The target was phosphoglycerate mutase from Clostridium.

Target sequence: MNVGLIRHFKVDYRKSFFMTSKEFKNWEENYNISGVIRKDVELMGINWDKCYSSTLIRAITTAQHVYNDDIIQNDLIRETIIDPIFKSNLKLPYWFWAISGRIAWYFNHKSQQENKIITKEKAEKFVDLLLNEARKEGTENILIFTHGFFMYSLQKELKKRSFTGKLIYSPKNGILYLYKK

Starting nanobody, numbered sequentially along the chain: QVQLQESGGGLVQAGGSLRLSCAASGRTVRRYTMGWFRQAPGKEREFVAAIFARVVATYDADSVKGRFAISRDNAKNTVYLQMNSLKPEDTAVYYCAAEEWGGHIFKPSSYEYWGQGTQVTVSS

Folding the sequences together gives this model.
Amino acid sequence: MNVGLIRHFKVDYRKSFFMTSKEFKNWEENYNISGVIRKDVELMGINWDKCYSSTLIRAITTAQHVYNDDIIQNDLIRETIIDPIFKSNLKLPYWFWAISGRIAWYFNHKSQQENKIITKEKAEKFVDLLLNEARKEGTENILIFTHGFFMYSLQKELKKRSFTGKLIYSPKNGILYLYKK
Amino acid sequence: QVQLQESGGGLVQAGGSLRLSCAASGRTVRRYTMGWFRQAPGKEREFVAAIFARVVATYDADSVKGRFAISRDNAKNTVYLQMNSLKPEDTAVYYCAAEEWGGHIFKPSSYEYWGQGTQVTVSS
């Protein structure tokens, strides 16, 4: 059984380097409605039987470019939500909000509406869905379009389920990462 | 390679309804993300609604959310825009458009194929 993970194409959006907490929370709205920069995707000569995509536009549009048959969207594989760790009118670097938010996510801090526990549950439920569909229908090769941060949780769950593959912390856009069982 | 023809425009009173159709030929609409755009006199073409290729997903502009609904009938190779609770500010030429490559679905420049447009006029 092959599971291929692809991070959506690079989004055509330029964010400010410095942001207030409100600006950081709102940047996602512009990011979500922006287009993607397409590129050629190597699929390793595998015949992909099914394709799943996050419900976010950037993932759907990537999947449509790469996969030529029906695409099944699923909310469980959306990008992990990030919230500012506190409210402030100070303009702080984008990386401050991003890094502190992900640290807060790791420690299940109340600032984050999606914490590490919730993200792990999403990955568990989605891999359960994949394995049930594969067992019921005999599906061998499944292609998945998702996001940079969530992909790590999905990789960990696949490896827990005896799939072989590398844990990639910073996946490149439009690159296939293969997991085999 | 796909040709698009809009129909169903006309004059309607405020609060009324219209259903626009976009008939496609040459290629199946299933291959494309299909969009509706509109252009009022002296204004730029603006996004109204889109329906994605090969996935069950639609998006509506905030100005029409809850009032307009895009749909697709693959058997008739046709895309529809159901317009309810029409307002005078909805008065425009409505265009059907298609794109294959998943660009910026909200921008007219991302769409490769266009119909000729159909006039919708909403009277007070």
């Amino acid at each position: 059984m092959n599971v291929g993970l692809i991070r959506h194409f690079k989004v055509d959006y330029r964010k400010s380097f410095f942001m207030t907490s409100k600006e950081f929370k709102n940047w996602e709205e512009n990011y979500n409605i922006s287009g993607v920069i397409r590129k050629d995707v190597e699929l390793m000569g595998i015949n992909w039987d099914k394709c799943y995509s996050s419900t976010l536009i950037r993932a759907i549009t990537t999947a449509q470019h790469v996969y030529n048959d029906d695409i099944i969207q699923n909310d469980l594989i959306r990008e992990t939500i990030i919230d500012p760790i506190f409210k402030s009118n100070l303009k702080l670097p984008y990386w401050f909000w991003a890094i502190s938010g992900r640290i807060a996510w790791y420690f299940n801090h109340k600032s984050q509406q999606e914490n590490k526990i919730i993200t792990k549950e999403k990955a568990e439920k989605f891999v359960d869905l994949l394995l049930n569909e594969a067992r019921k229908e005999g599906t061998e090769n499944i292609l998945i379009f998702t996001h940079g941060f969530f992909m790590y949780s999905l990789q960990k769950e696949l490896k827990k389920r005896s799939f072989t593959g590398k844990l990639i912390y910073s996946p490149k856009n439009g690159i296939l990462y293969l997991y085999k069982k | 390679q796909v040709q698009l023809q809009e129909s169903g425009g006309g004059l309607v009173q405020a609060g009324g309804s219209l259903r626009l159709s976009c008939a496609a030929s040459g290629r199946t609409v299933r291959r494309y993300t299909m969009g509706w755009f509109r252009q009022a006199p002296g204004k730029e073409r603006e996004f109204v609604a889109a329906i994605f290729a090969r996935v069950v997903a639609t998006y509506d502009a905030d100005s029409v959310k809850g009032r307009f609904a895009i749909s697709r009938d693959n058997a008739k190779n046709t895309v529809y825009l159901q317009m309810n609770s029409l307002k005078p500010e909805d008065t425009a030429v409505y265009y059907c458009a298609a794109e294959e490559w998943g660009g910026h679905i909200f921008k007219p420049s991302s769409y490769e194929y266009w119909g000729q447009g159909t006039q919708v006029t909403v009277s007070s």

Every structure and outcome described here came from a model's prediction rather than an experiment.

Modeling suggested that, with R30→E + T33→S, the binder roughly retained its affinity for the target. In CDR1, R30 had formed salt bridges with the target's D69 and D70, whereas the negatively charged glutamate found no lasting partner. S33 kept a hydroxyl group and the hydrogen bond to target Q64. In CDR3, W101 lost packing, while it and H104 gained hydrogen bonds. The salt bridges were apparently either dispensable or compensated for, and the starting nanobody remained the template.

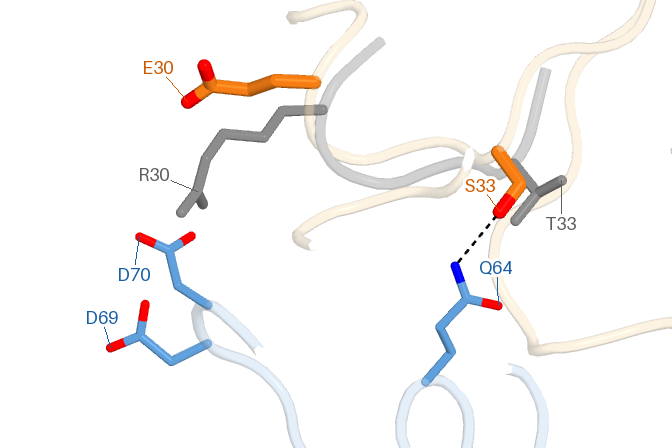
R30→E + T33→S is shown near target Q64, D69 and D70, with old side chains gray, new ones orange and target residues blue. Throughout, dashed lines are the polar contacts of just the one model drawn; some don't hold up in repeat predictions, and the text doesn't count them.

In the predicted complex, V55→R was a strongly affinity-reducing mutation. V55, in CDR2, had rested against the target's I71 and Q73, and the mutant could not be placed reliably on the target. A long, charged side chain probably suited this partly hydrophobic site poorly, since burying a charge is costly.

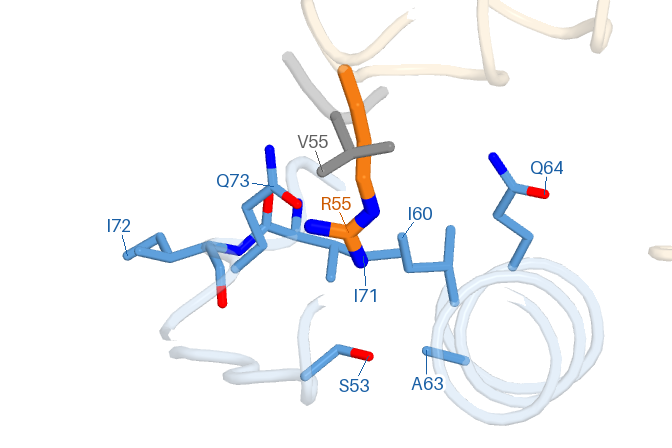
V55→R is overlaid on the template's pose, near target I60, Q64, I71 and Q73.

Incorporating V55→Y + I105→L was predicted to reduce affinity sharply. In the template, V55 lay against target I71 and Q73, and I105 of CDR3 against target I57. No dependable binding arrangement emerged for the mutant. The tyrosine ring may have been too bulky, or leucine's different branching may have spoiled the fit, but the two effects could not be separated.

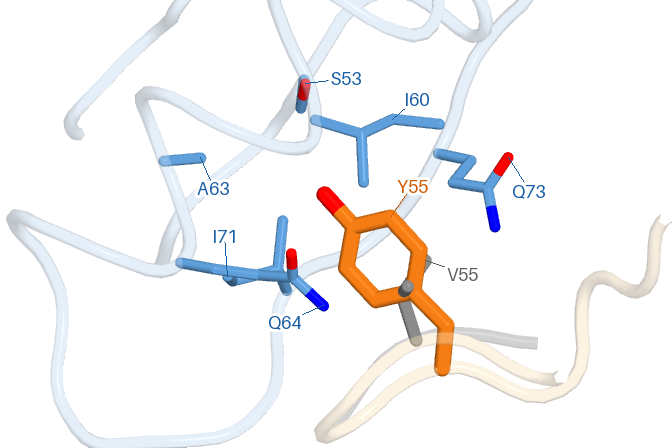
V55→Y is shown among target I60, A63, Q64, I71 and Q73.

The V55→M mutant was built from the same template and was predicted to be the stronger binder. Methionine kept the contacts with target I71 and Q73 and also reached I60, suggesting that a flexible, nonpolar chain could fit where arginine had not. The binder's R54, W101 and H104 gained hydrogen bonds, although V56 lost its bond to target Q73, and F52 and W101 lost some packing. This mutant became the template.

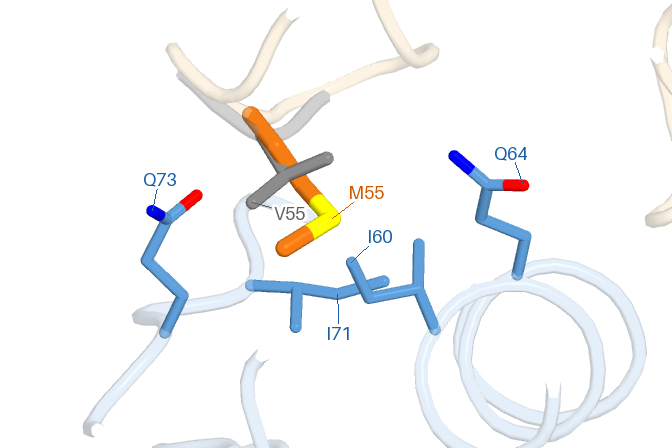
V55→M is shown with target I60, Q64, I71 and Q73.

If R54→Q went ahead, the template was expected to be by far the better binder. R54, in CDR2, had hydrogen-bonded to the backbone of target Q64, Y67 and D69, lain against N68 and D69, and paired its own backbone with that of I71. The mutant had no well-defined placement. Glutamine is shorter and uncharged, and probably could not bridge backbone carbonyls as arginine's guanidinium group can.

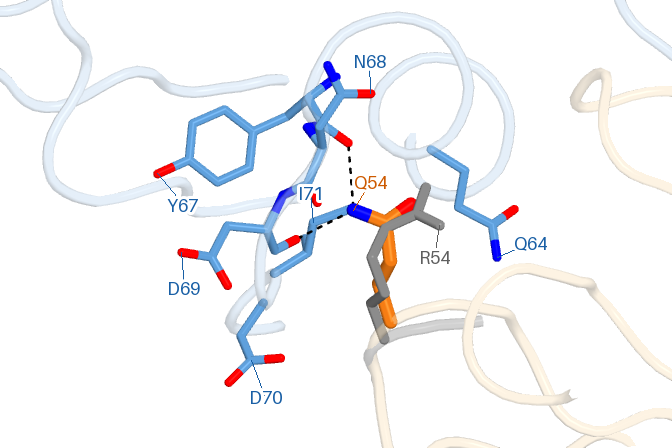
R54→Q is shown beside target Q64 and the stretch from Y67 to I71.

For A53→L, the prediction was a large regression from the template in binding. A53, in CDR2, had hydrogen-bonded to target Q64 through its backbone, and the mutant yielded no reliable complex. Leucine has the same backbone groups, so the likely problem was size: a larger side chain may have prevented the loop from approaching closely.

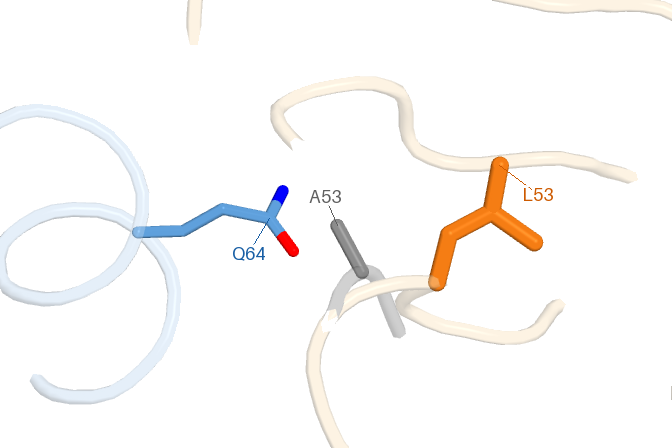
A53→L is shown next to target Q64.

Modeling suggested that, with V56→D + G102→A, the binder gained affinity for the target. V56 in CDR2 had only grazed target Q73, and D56 made no persistent contact. G102 in CDR3 had brushed target V36, R38, T61 and Q64, while A102 brushed only T61. These contacts did not explain the gain.

The neighboring binder residue W101, however, now packed against target V36 and R38 and hydrogen-bonded to the backbone of T61. Better seating of this tryptophan may have outweighed the loss of its backbone bonds to target R38 and H65, and of the bond from binder T33 to target Q64. Neither mutation could be credited alone, and both entered the template.

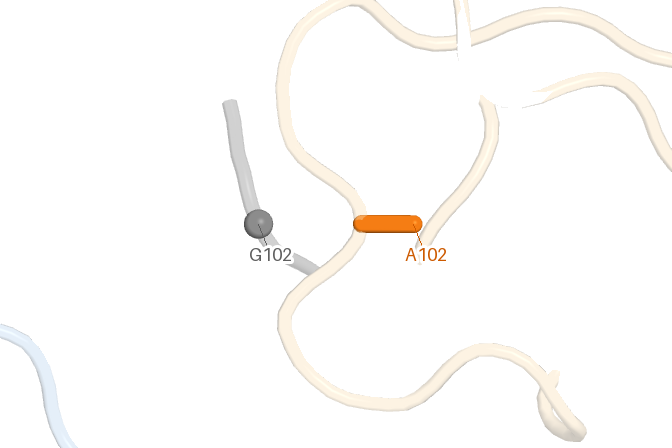
G102→A is shown with the previous binder overlaid on the new pose and no target residue near enough to be drawn.

In the computed complex, F52→S + A102→H was a severely affinity-reducing change. The ring of F52, in CDR2, had covered target I60 and Q64, while A102 had only skimmed target T61. The mutant's position on the target was uncertain. Serine may have removed needed hydrophobic surface, histidine may have crowded CDR3, or both.

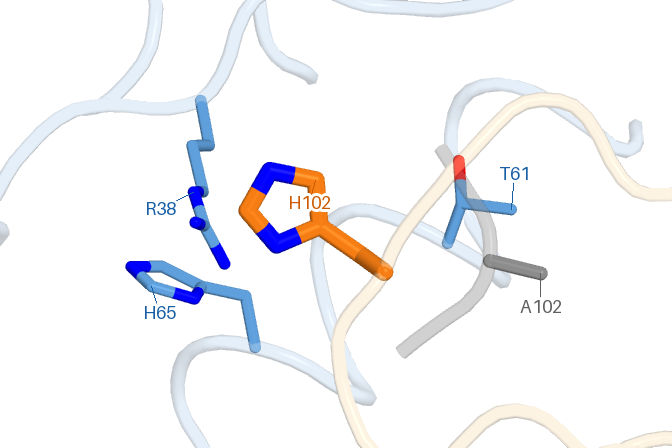
A102→H is overlaid on the template's pose, near target R38, T61 and H65.

Incorporating M55→V + F106→L was predicted to boost affinity. The restored valine kept target I71 and Q73 but gave up I60, and L106 in CDR3 kept target I33 but gave up I57. Meanwhile, binder T33 regained its hydrogen bond to target Q64, the D56 backbone bonded to target Q73, and W101 added packing against target T61. The smaller side chains may have let the loops settle better. Methionine had helped earlier, but the reversion was not tested alone in this background, so its share was unknown. Both mutations were carried forward.

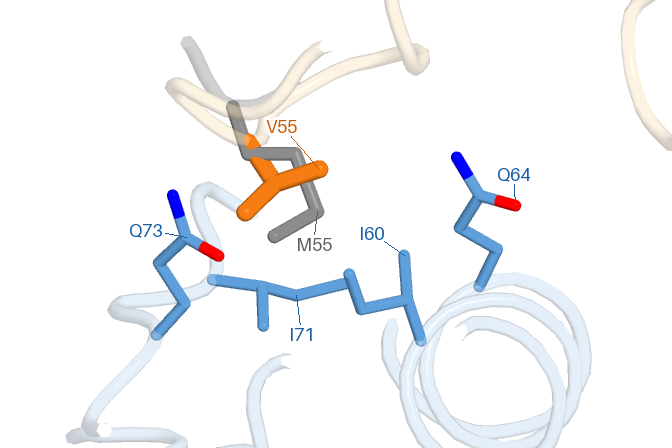
M55→V is shown with target I60, Q64, I71 and Q73.

The R30→K + Y59→F mutant, built from this new template, was predicted to be neither clearly stronger nor weaker. Lysine preserved the salt bridge to target D70, and phenylalanine in CDR2 lay against target I33 and I57 as tyrosine had. Binder F52 lost its contact with target Q64. Keeping the charge and the ring seemed sufficient, and the template stayed unchanged.

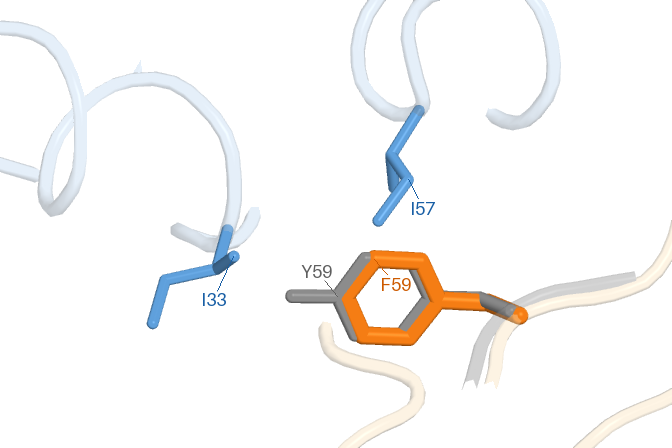
Y59→F is shown beside target I33 and I57.

If R54→T + L106→Y went ahead, the template was expected to remain much the better binder. R54 had gripped the target backbone at Q64, Y67 and D69, and L106 had touched target I33. No convincing complex was obtained for the mutant. Threonine was probably too short to replace arginine, consistent with the glutamine result, although the larger, more polar tyrosine could also have contributed.

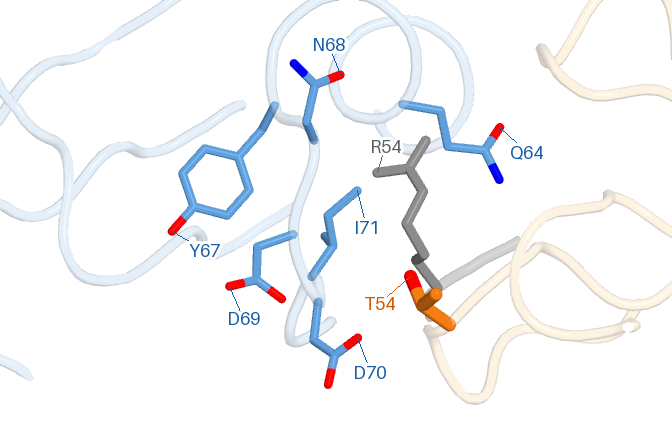
R54→T is overlaid on the template's pose, beside target Q64 and Y67 through I71.

For R54→M, predicted binding showed a steep regression from the template. Methionine resembles the long aliphatic part of arginine, but its side chain cannot donate hydrogen bonds to the backbone of target Q64, Y67 and D69. The mutant found no settled binding mode, suggesting that length alone was insufficient and that the charged, hydrogen-bonding tip mattered.

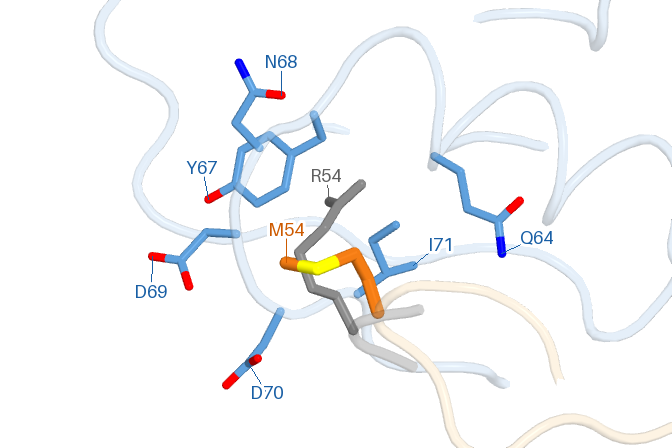
R54→M is shown with target Q64 and Y67 through I71.

Modeling suggested that, with R30→N + A57→K, the binder lost much of its affinity. N30 kept only a faint contact with target D70 in place of the salt bridge. In CDR2, A57 had scarcely reached target I60 and Q73, whereas K57 packed against both and hydrogen-bonded to the backbone of target T55. However, binder R54 lost its bond to target D69, and W101 lost its packing against target V36 and its bond to T61.

Losing the salt bridge had been tolerated in an earlier template, so the lysine was the likelier cause, though it was not isolated. Its new contacts may have come at the expense of more valuable ones.

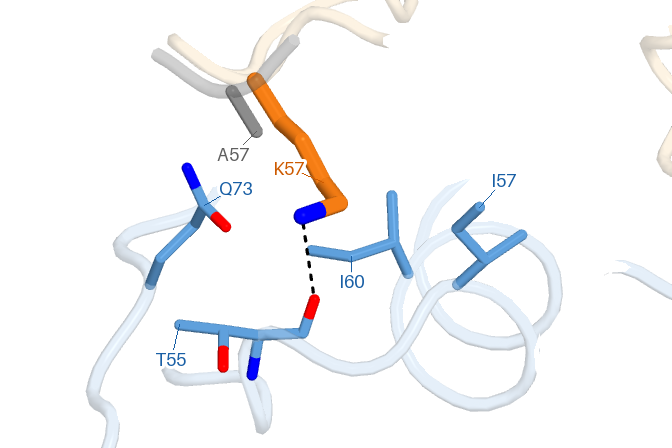
A57→K is shown among target T55, I57, I60 and Q73.

In the modeled complex, T33→H + R54→Y was a heavily affinity-reducing change. Both original residues had hydrogen-bonded to target Q64, with R54 also engaging the target loop that follows it. The mutant could not be positioned with any certainty. A rigid tyrosine presumably failed to reproduce arginine's bonds, like the other replacements, while the effect of histidine remained unresolved.

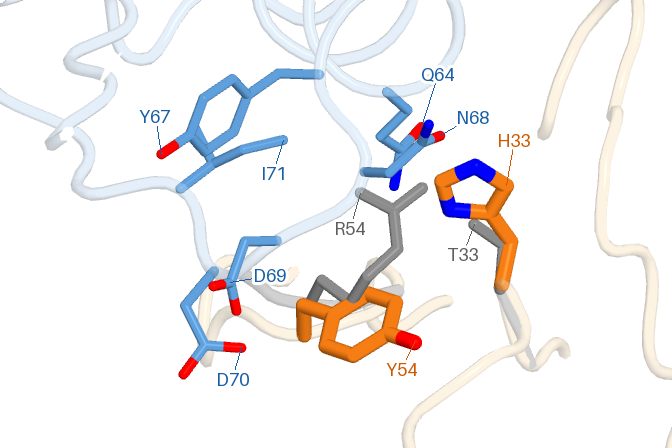
T33→H + R54→Y is overlaid on the template's pose, near target Q64 and Y67 through I71.

Incorporating F52→T + G103→N was predicted to reduce affinity greatly. F52 had spanned target I57, I60 and Q64, and G103 in CDR3 had paired backbone to backbone with target V36. No trustworthy arrangement resulted. Threonine, like serine, may have been too small and polar to replace the ring, and asparagine may have hindered a close approach that glycine allowed. Either mutation could have been responsible.

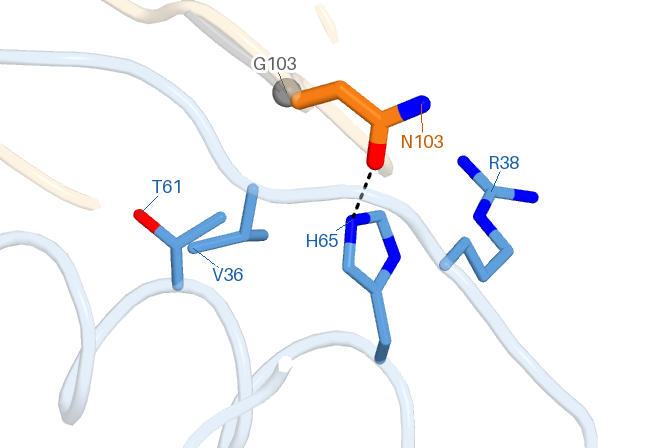
G103→N is shown near target V36, R38, T61 and H65.

The best design overall was the template produced by M55→V + F106→L. With position 55 back to valine, it differed from the start by V56→D + G102→A + F106→L. It was predicted to bind far better than the starting nanobody, and its interface was modeled with confidence.

Final sequence: QVQLQESGGGLVQAGGSLRLSCAASGRTVRRYTMGWFRQAPGKEREFVAAIFARVDATYDADSVKGRFAISRDNAKNTVYLQMNSLKPEDTAVYYCAAEEWAGHILKPSSYEYWGQGTQVTVSS

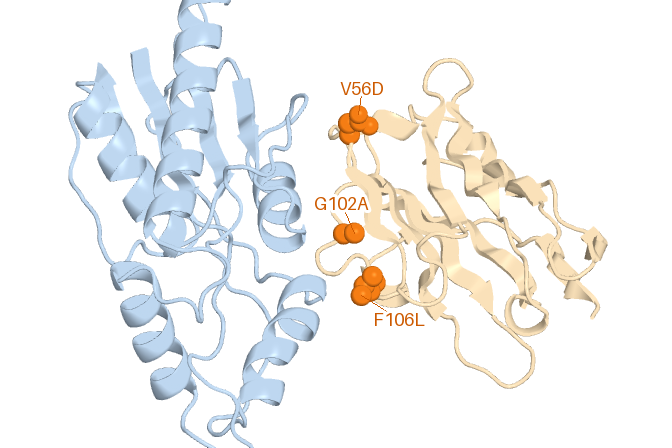
The whole final complex is shown with the target pale blue, the binder pale orange and the side chains that differ from the start as orange spheres.

Against this target, the predictions favored a CDR2 anchored by R54, whose side chain bonded to the target backbone at Q64, Y67 and D69. Around it, they favored a small residue at binder position 53 and a moderately sized nonpolar one, valine or methionine, at 55. Aromatic rings at binder positions 52 and 59 covered the target's hydrophobic I33, I57 and I60, and a small hydroxyl-bearing residue at binder position 33 met target Q64. The charge at binder position 30 appeared less important.

In CDR3, the favored design seated W101 among target V36, R38, T61, Q64 and H65, kept G103 against target V36, and laid H104 over target S34 and G35. Its aliphatic I105 and L106 met target I57 and I33, respectively. The binder's D56, A102 and L106 were each favored only as part of a pair of mutations.

The predictions argued most clearly against replacing binder R54, enlarging A53 to leucine or placing arginine at 55. Paired mutations also suggested avoiding small polar residues at binder position 52, tyrosine at 55, lysine at 57 and bulkier side chains at 102 and 103.